# Side-chain substitutions in a minibinder against a bacterial cupin

A tyrosine on a β-strand of the target, a bacterial cupin, meets the starting binder in two ways: its backbone pairs with a binder strand, and its ring lies against a binder helix. The structures and effects described here all come from computation, and none has been confirmed by experiment.

Target sequence: MGEIFEKEDRVDGWVLYILKDRDMRARVRHLNPAAEMGLHSTEGWEEFIHIIGGSGEVFTKPPLSRGQWKSVERGWTFYLHKNTEHCLKASEDGMTYLAVVVRDGFRWRDEKRTTLGDILKDLKSYIKERI

Starting binder, 77 residues: MSLEELFEILERAKGNPEAAKEFMKKSTKKFEDVVKNGSYDKEDLIIDAFALFVVARMYSPEGPVLFISSSSLYLIS

Folding the sequences together gives this model.
């Protein structure tokens, strides 16, 4: 038996909430044609964005760097480190994307020494604690 | 997907950009289907979302932004 997602209608599209947890949040968001999400910062979070429909542009600006725009379409994925300003702008076709944010880069913060076994161990621990 | 299956997928993706691309394409399709169907197995989706995040981190451990298209992998730092 599957769960029904909570869907929130908005002026600029809609949001489908998949997961809302202390250390990880996941949602699917749709931007109506030509709609734009406002400029935001990841702050203390890391964010994974995956375009699942439509197309548009993404603006990213890490600290102490110039910002840049990149055209994106279905299948494009980008990963934002903490303190990254970003904005998504839908084309005339609209844009639908998955957004996953993870607080504090948990479990694999020592990445240069992290093995796949360590990553799997962290995931197993996460699942047991929260699901 | 089981955690053991996930381990095998992550093992293949590490150091193998084509395997990473293949996984991301399959995951894209999975999330598209979830949106269409309006229902899901919660644990299954959380494992997949976590896996996507881990694979993205494999190819951008220190970079500010990673872009991956359906036809290729682009690394931007």
């Amino acid at each position: 038996m599957g769960e029904i997602f909570e869907k929130e209608d908005r002026v600029d599209g809609w949001v489908l909430y998949i997961l809302k947890d202390r250390d990880m949040r996941a949602r699917v968001r749709h931007l109506n044609p030509a709609a734009e999400m406002g400029l935001h910062s990841t702050e203390g979070w890391e964010e994974f964005i995956h375009i699942i429909g439509g197309s548009g542009e993404v603006f990213t600006k890490p600290p102490l760097s110039r910002g840049q725009w990149k055209s994106v379409e279905r299948g494009w994925t980008f990963y934002l480190h903490k303190n990254t300003e970003h904005c998504l702008k839908a084309s005339e076709d609209g844009m639908t994307y998955l957004a996953v944010v993870v607080r504090d880069g948990f479990r694999w913060r020592d990445e240069k020494r992290t093995t796949l076994g360590d990553i799997l161990k962290d995931l197993k621990s996460y699942i047991k604690e929260r699901i | 997907m089981s955690l053991e299956e996930l381990f095998e997928i992550l093992e293949r993706a590490k150091g193998n950009p084509e395997a990473a691309k293949e996984f991301m394409k399959k995951s894209t399709k999975k999330f598209e289907d979830v949106v269409k169907n309006g229902s899901y197995d919660k644990e299954d989706l959380i494992i997949d979302a976590f896996a996507l995040f881990v694979v993205a981190r494999m190819y951008s451990p220190e970079g500010p932004v990673l872009f991956i298209s359906s036809s290729s992998l682009y690394l931007i730092s």

That tyrosine is target Tyr79. The binder's first helix rests against a target helix bearing Leu116, Leu120 and Leu123, while its second and third helices cover a largely nonpolar sheet that includes target Phe48, Ile52 and Leu98. Each mutant is made from, and compared with, the parent sequence, meaning the best design up to that point.

## 1. Glutamate in place of Val54

Glutamate in place of Val54, in the binder's third helix, is predicted to improve binding. The valine touches target Ile119, whereas the glutamate lies against target Trp108 and hydrogen-bonds to its backbone. Binder Arg57 also shifts, bonding to the backbone of target Phe106. A longer, polar side chain may suit this spot because it can reach the exposed backbone of the target loop. The mutant becomes the parent sequence.

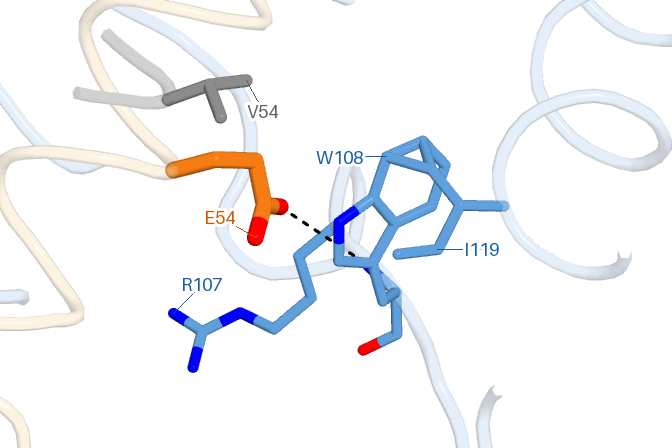
Glutamate in place of binder Val54 near target Arg107, Trp108 and Ile119, with the old side chain gray, the new one orange and target residues blue. Here and below, any dashes link polar atoms that lie close in one sampled model; the discussion ignores those that don't recur across predictions.

## 2. Asparagine in place of Ser77

Asparagine in place of Ser77, the binder's last residue, leaves predicted binding about the same. The serine has no consistent partner, and the asparagine only grazes target Gln68, as befits a peripheral position. Binder Glu54 loses its hydrogen bond here at no evident cost, so that bond may not fully explain the preceding gain. Ser77 stays.

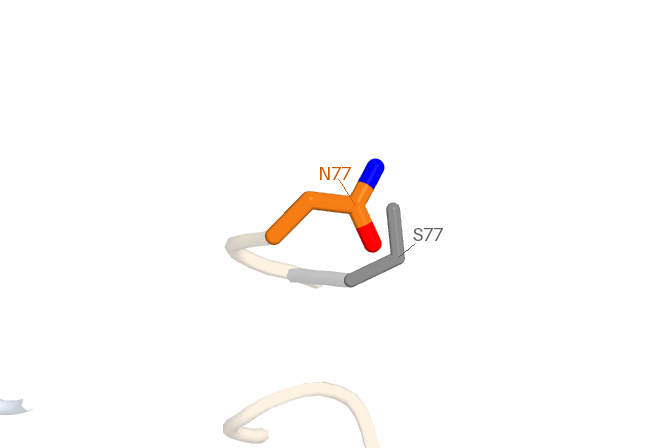
Asparagine in place of binder Ser77, with no target residue near enough to be drawn.

## 3. Isoleucine in place of Leu10

With isoleucine in place of Leu10, in the binder's first helix, the predicted effect is neutral. The leucine brushes target Ile119, and the isoleucine makes no lasting contact. Little appears to depend on which of these isomers occupies the position, and Leu10 is retained.

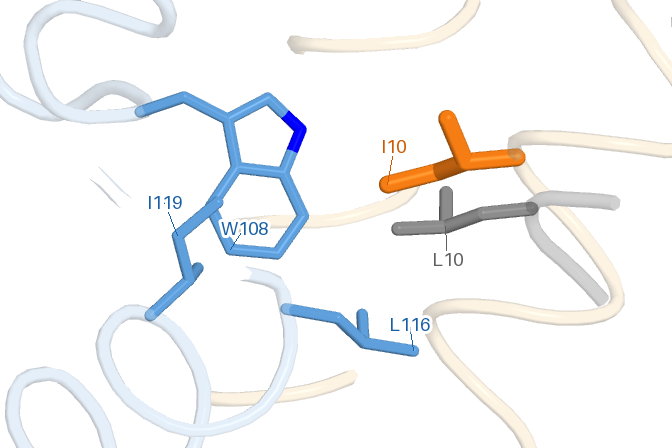
Isoleucine in place of binder Leu10, with target Trp108, Leu116 and Ile119.

## 4. Glutamate in place of Tyr40 and isoleucine in place of Tyr74

Glutamate in place of Tyr40 and isoleucine in place of Tyr74, both in binder loops, together make little difference to the calculation. Tyr40 rests on target Phe5 and hydrogen-bonds to the backbone of target Ile18; the glutamate touches target Met1 instead. Isoleucine at 74 preserves the contact with target Trp76. Neither ring seems essential, although opposing effects could cancel. The parent sequence is unchanged.

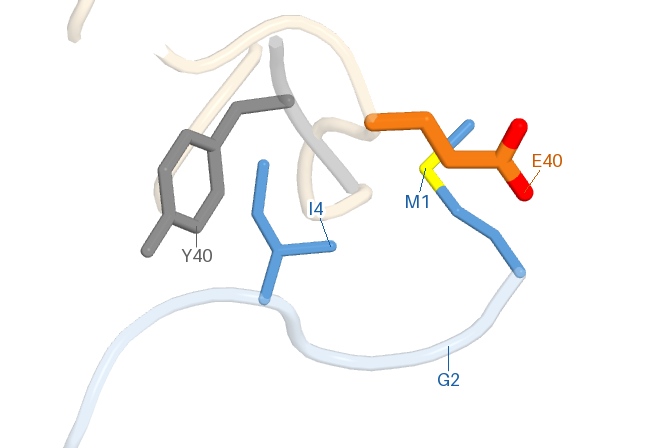
Glutamate in place of binder Tyr40 near target Met1, Gly2 and Ile4, with the old binder superimposed on the new pose.

## 5. Isoleucine in place of Ala56

Isoleucine in place of Ala56, in the binder's third helix, is predicted to impair binding. The alanine sits against target Phe48 and Tyr79, and the isoleucine keeps both while adding target Thr77. Farther away, binder Val34 and Val35 lose touch with target Phe5 and Ile18. A bulky, β-branched side chain probably crowds a space that a methyl group already fills, so Ala56 stays.

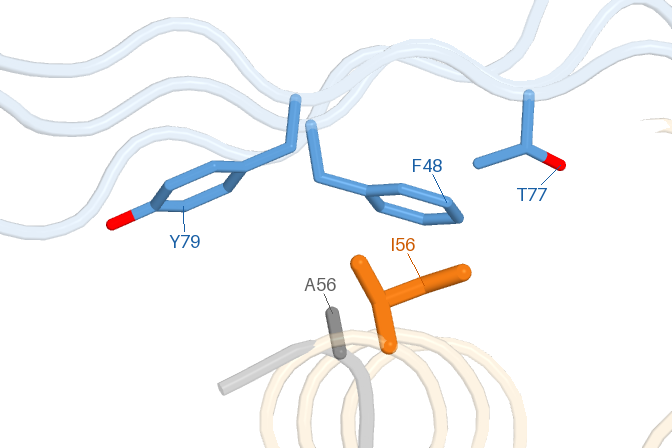
Isoleucine in place of binder Ala56, beside target Phe48, Thr77 and Tyr79.

## 6. Aspartate in place of Ala49 and glutamate in place of Arg57

Aspartate in place of Ala49 and glutamate in place of Arg57, both in the binder's third helix, have a strongly negative predicted effect. The calculation cannot place this mutant reliably, so its contacts are unknown. In the parent sequence, Ala49 touches target Met24 and Arg57 forms a salt bridge with target Glu46. Burying a carboxylate at 49, or setting one beside target Glu46, could each be costly, but the pair does not separate these explanations. Both are discarded.

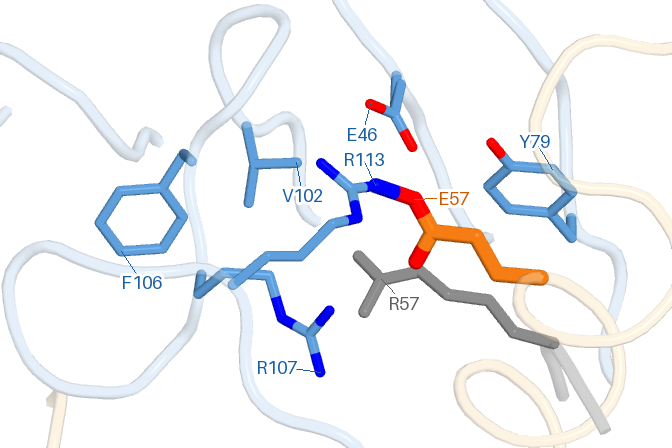
Glutamate in place of binder Arg57, with target Glu46, Tyr79, Val102, Phe106, Arg107 and Arg113.

## 7. Serine in place of Ala56

Serine in place of binder Ala56 is neither favored nor disfavored by the calculation. It keeps the contact with target Phe48 and gives up the one with target Tyr79. Taken with the isoleucine result, this suggests that small size matters more here than strict hydrophobicity. The alanine is kept.

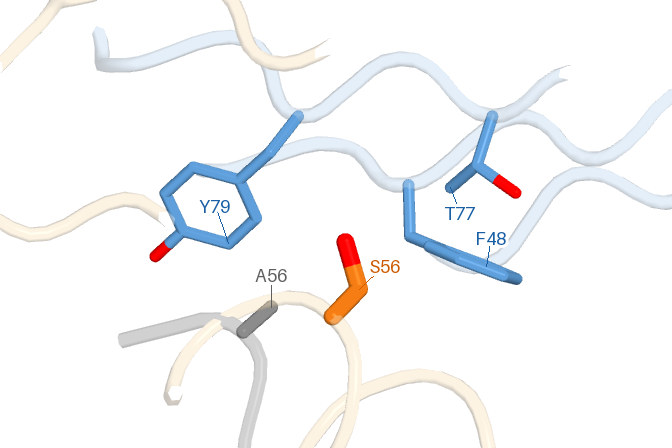
Serine in place of binder Ala56, beside target Phe48, Thr77 and Tyr79.

## 8. Methionine in place of Phe67

Predicted binding is essentially unchanged by methionine in place of Phe67, on the binder's strand. Both side chains lie against target Lys70, Trp76 and Phe78. A flexible nonpolar chain can apparently cover this patch about as well as an aromatic ring. With nothing gained, Phe67 remains.

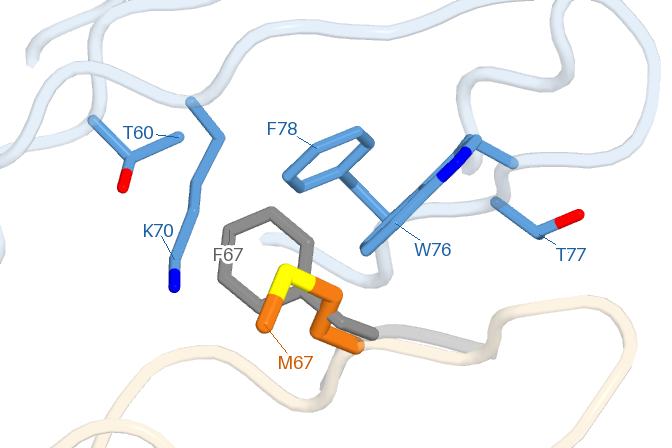
Methionine in place of binder Phe67, with target Thr60, Lys70, Trp76, Thr77 and Phe78.

## 9. Valine in place of Tyr40 and leucine in place of Phe50

Valine in place of binder Tyr40, combined with leucine in place of binder Phe50, is disfavored by the calculation. The valine still touches target Phe5, and a backbone pairing with target Glu3 replaces the bond to target Ile18. In the third helix, Phe50 reaches target Phe106, Ile119 and Leu123, whereas the leucine meets target Met24 and Tyr126. Losing the ring from that nonpolar cluster is a plausible cause, though neither substitution is tested alone. Neither is carried forward.

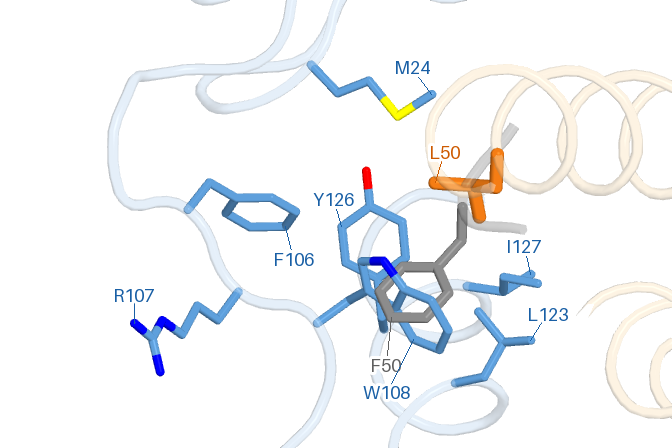
Leucine in place of binder Phe50, with target Met24, Phe106, Arg107, Trp108, Leu123, Tyr126 and Ile127.

## 10. Glycine in place of Phe31 and valine in place of Ala56

Glycine in place of binder Phe31 and valine in place of binder Ala56 are together predicted to impair binding severely. No dependable arrangement of the complex emerges. Glycine removes a ring that covers target Leu98 and Val100, and it may destabilize the binder's second helix. Valine brings branching next to target Phe48 and Tyr79, where isoleucine is already disfavored. Either or both could be responsible, and the parent sequence stands.

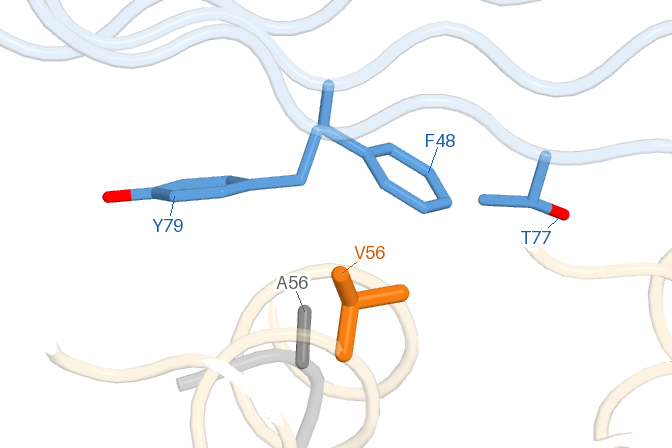
Valine in place of binder Ala56, beside target Phe48, Thr77 and Tyr79.

## 11. Methionine in place of Ala49 and threonine in place of Ile68

For methionine in place of binder Ala49 with threonine in place of binder Ile68, the predicted effect is positive. The alanine reaches only target Met24, while the methionine extends to target Leu19 and Val100 as well. Threonine, a good strand former, maintains the backbone pairing with target Thr77. Better filling of a nonpolar space at 49 is a reasonable inference, but the gain belongs to the pair. Both substitutions enter the parent sequence.

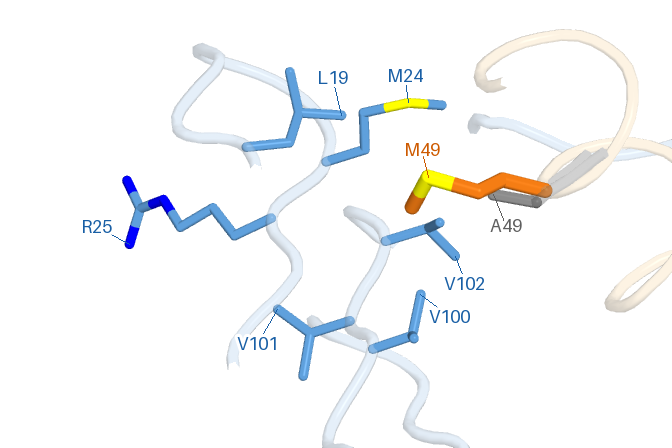
Methionine in place of binder Ala49, with target Leu19, Met24, Arg25, Val100, Val101 and Val102.

## 12. Lysine in place of Arg57

The calculation favors lysine in place of binder Arg57. In the current parent sequence the arginine only skims target Tyr79, and the lysine has no persistent partner, so local contacts do not explain the gain. Elsewhere, binder Thr28 acquires a hydrogen bond to target His50, and binder Phe31 shifts from target Val100 to Ile52, hinting at a change in how the second helix sits. Lys57 is carried forward.

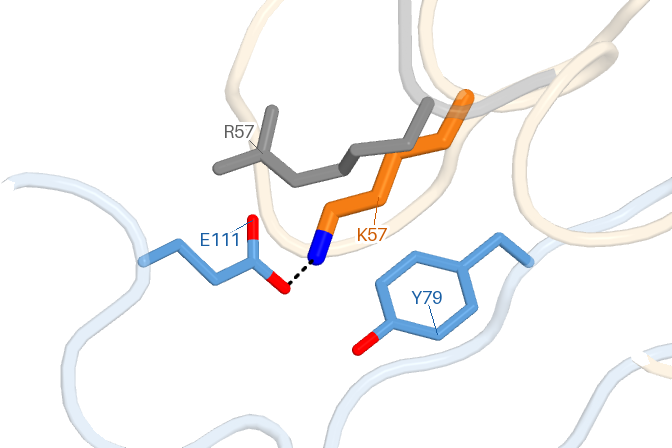
Lysine in place of binder Arg57 near target Tyr79 and Glu111, with the old binder superimposed on the new pose.

## 13. Lysine in place of Phe53 and methionine in place of Thr68

Lysine in place of binder Phe53, together with methionine in place of binder Thr68, is strongly disfavored by the calculation. Phe53 lies against target Phe48; the lysine retains that neighbor and adds target Glu46 and Val102, without forming a salt bridge. Methionine leaves the backbone pairing with target Thr77 intact. An uncompensated charge replacing an aromatic contact is the likelier problem, although the methionine cannot be excluded. Both are dropped.

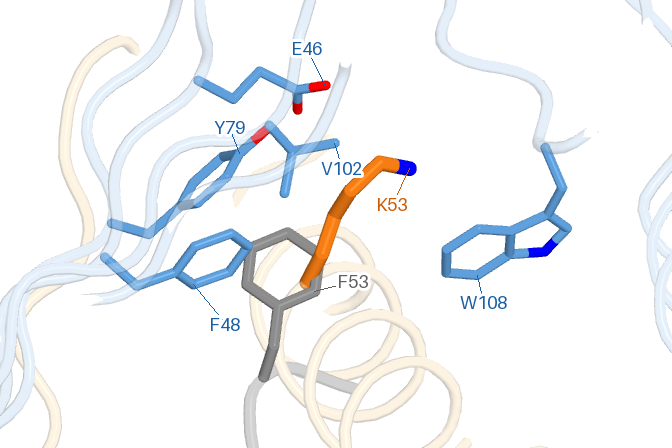
Lysine in place of binder Phe53, with target Glu46, Phe48, Tyr79, Val102 and Trp108.

## 14. Isoleucine in place of Val35

Isoleucine in place of Val35, in the binder's second helix, has a negative predicted effect. The valine touches target Trp14 and Val28, but the isoleucine keeps only Val28. Binder Thr28 also loses its hydrogen bond to target His50, and binder Phe31 leaves target Ile52. The extra carbon may nudge the helix out of a snug fit. Val35 stays.

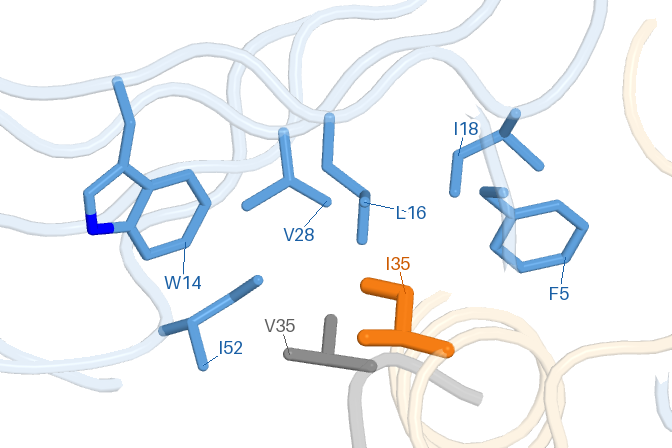
Isoleucine in place of binder Val35, with target Phe5, Trp14, Leu16, Ile18, Val28 and Ile52.

## 15. Isoleucine in place of both Leu10 and Val35

Isoleucine in place of both Leu10 and Val35 of the binder is predicted to impair binding. Position 10 touches target Leu116 with either side chain, while position 35 again loses target Trp14 and the second helix shifts as before. The separate mutants point to position 35 as the cause, since the substitution at 10 is neutral in an earlier parent sequence. Neither is adopted.

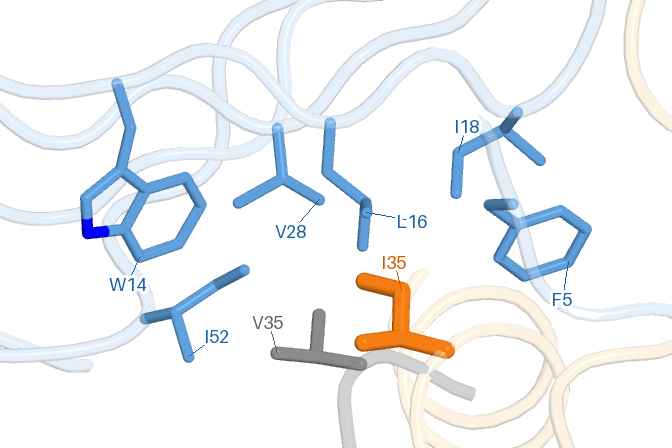
Isoleucine in place of binder Val35 in the double mutant, with target Phe5, Trp14, Leu16, Ile18, Val28 and Ile52.

## 16. Threonine in place of Val65

With threonine in place of Val65, on the binder's strand, the predicted effect is strongly negative. The valine nestles among target Thr60, Pro62 and Leu80, whereas the threonine makes only glancing contact with target Phe78 and Tyr79. The two side chains have nearly the same shape, so the penalty probably comes from offering a hydroxyl to a pocket suited to a methyl group. Val65 is retained.

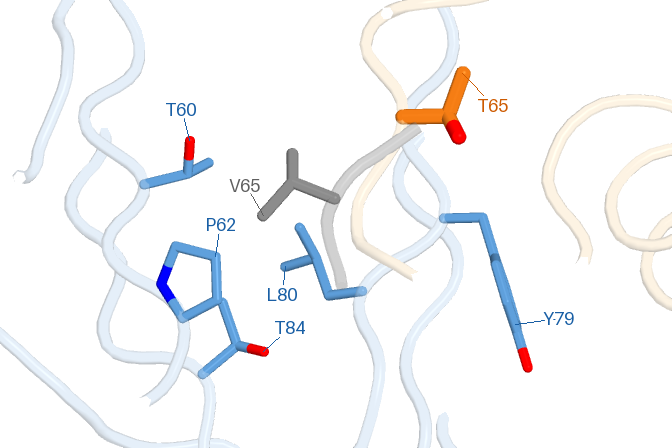
Threonine in place of binder Val65, with target Thr60, Pro62, Tyr79, Leu80 and Thr84.

## The resulting design

The best design overall is mutant 12, which differs from the start by Met49, Glu54, Lys57 and Thr68. Its predicted binding is far better than that of the starting binder, and its interface is modelled with confidence.

Final binder: MSLEELFEILERAKGNPEAAKEFMKKSTKKFEDVVKNGSYDKEDLIIDMFALFEVAKMYSPEGPVLFTSSSSLYLIS

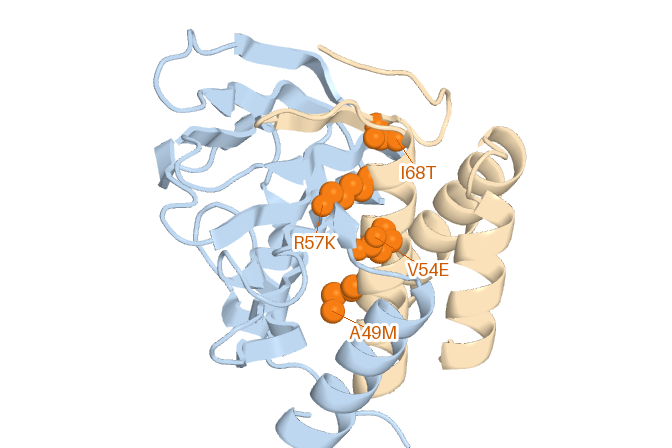
The whole final complex, with the target pale blue, the binder pale orange and the side chains that differ from the start shown as orange spheres.

## What the predictions favor against this target

The predictions favor a binder strand paired with the backbone of target Thr77, Tyr79 and His81, with nonpolar side chains anchoring it. Binder position 65 prefers valine to its polar counterpart, while 67 accepts phenylalanine or methionine against target Trp76 and Phe78.

Across the target sheet, fit appears to matter more than bulk. The calculation prefers valine to isoleucine at binder position 35, and alanine or serine to isoleucine at 56. Methionine at 49, which finally rests on target Ala26 and Leu98, is favored together with threonine at 68. Binder Phe31, Phe50 and Phe53 cover nonpolar target surface and seem worth keeping, though each is replaced only in a double mutant.

Glutamate at binder position 54 and lysine at 57 are favored, although neither holds a steady target contact in the final model. Positions 10, 40, 74 and 77 appear more permissive. The predictions argue chiefly against a hydroxyl at 65 and larger branched side chains at 35 or 56, and less directly against charges at 49 or 53 and an acidic residue at 57.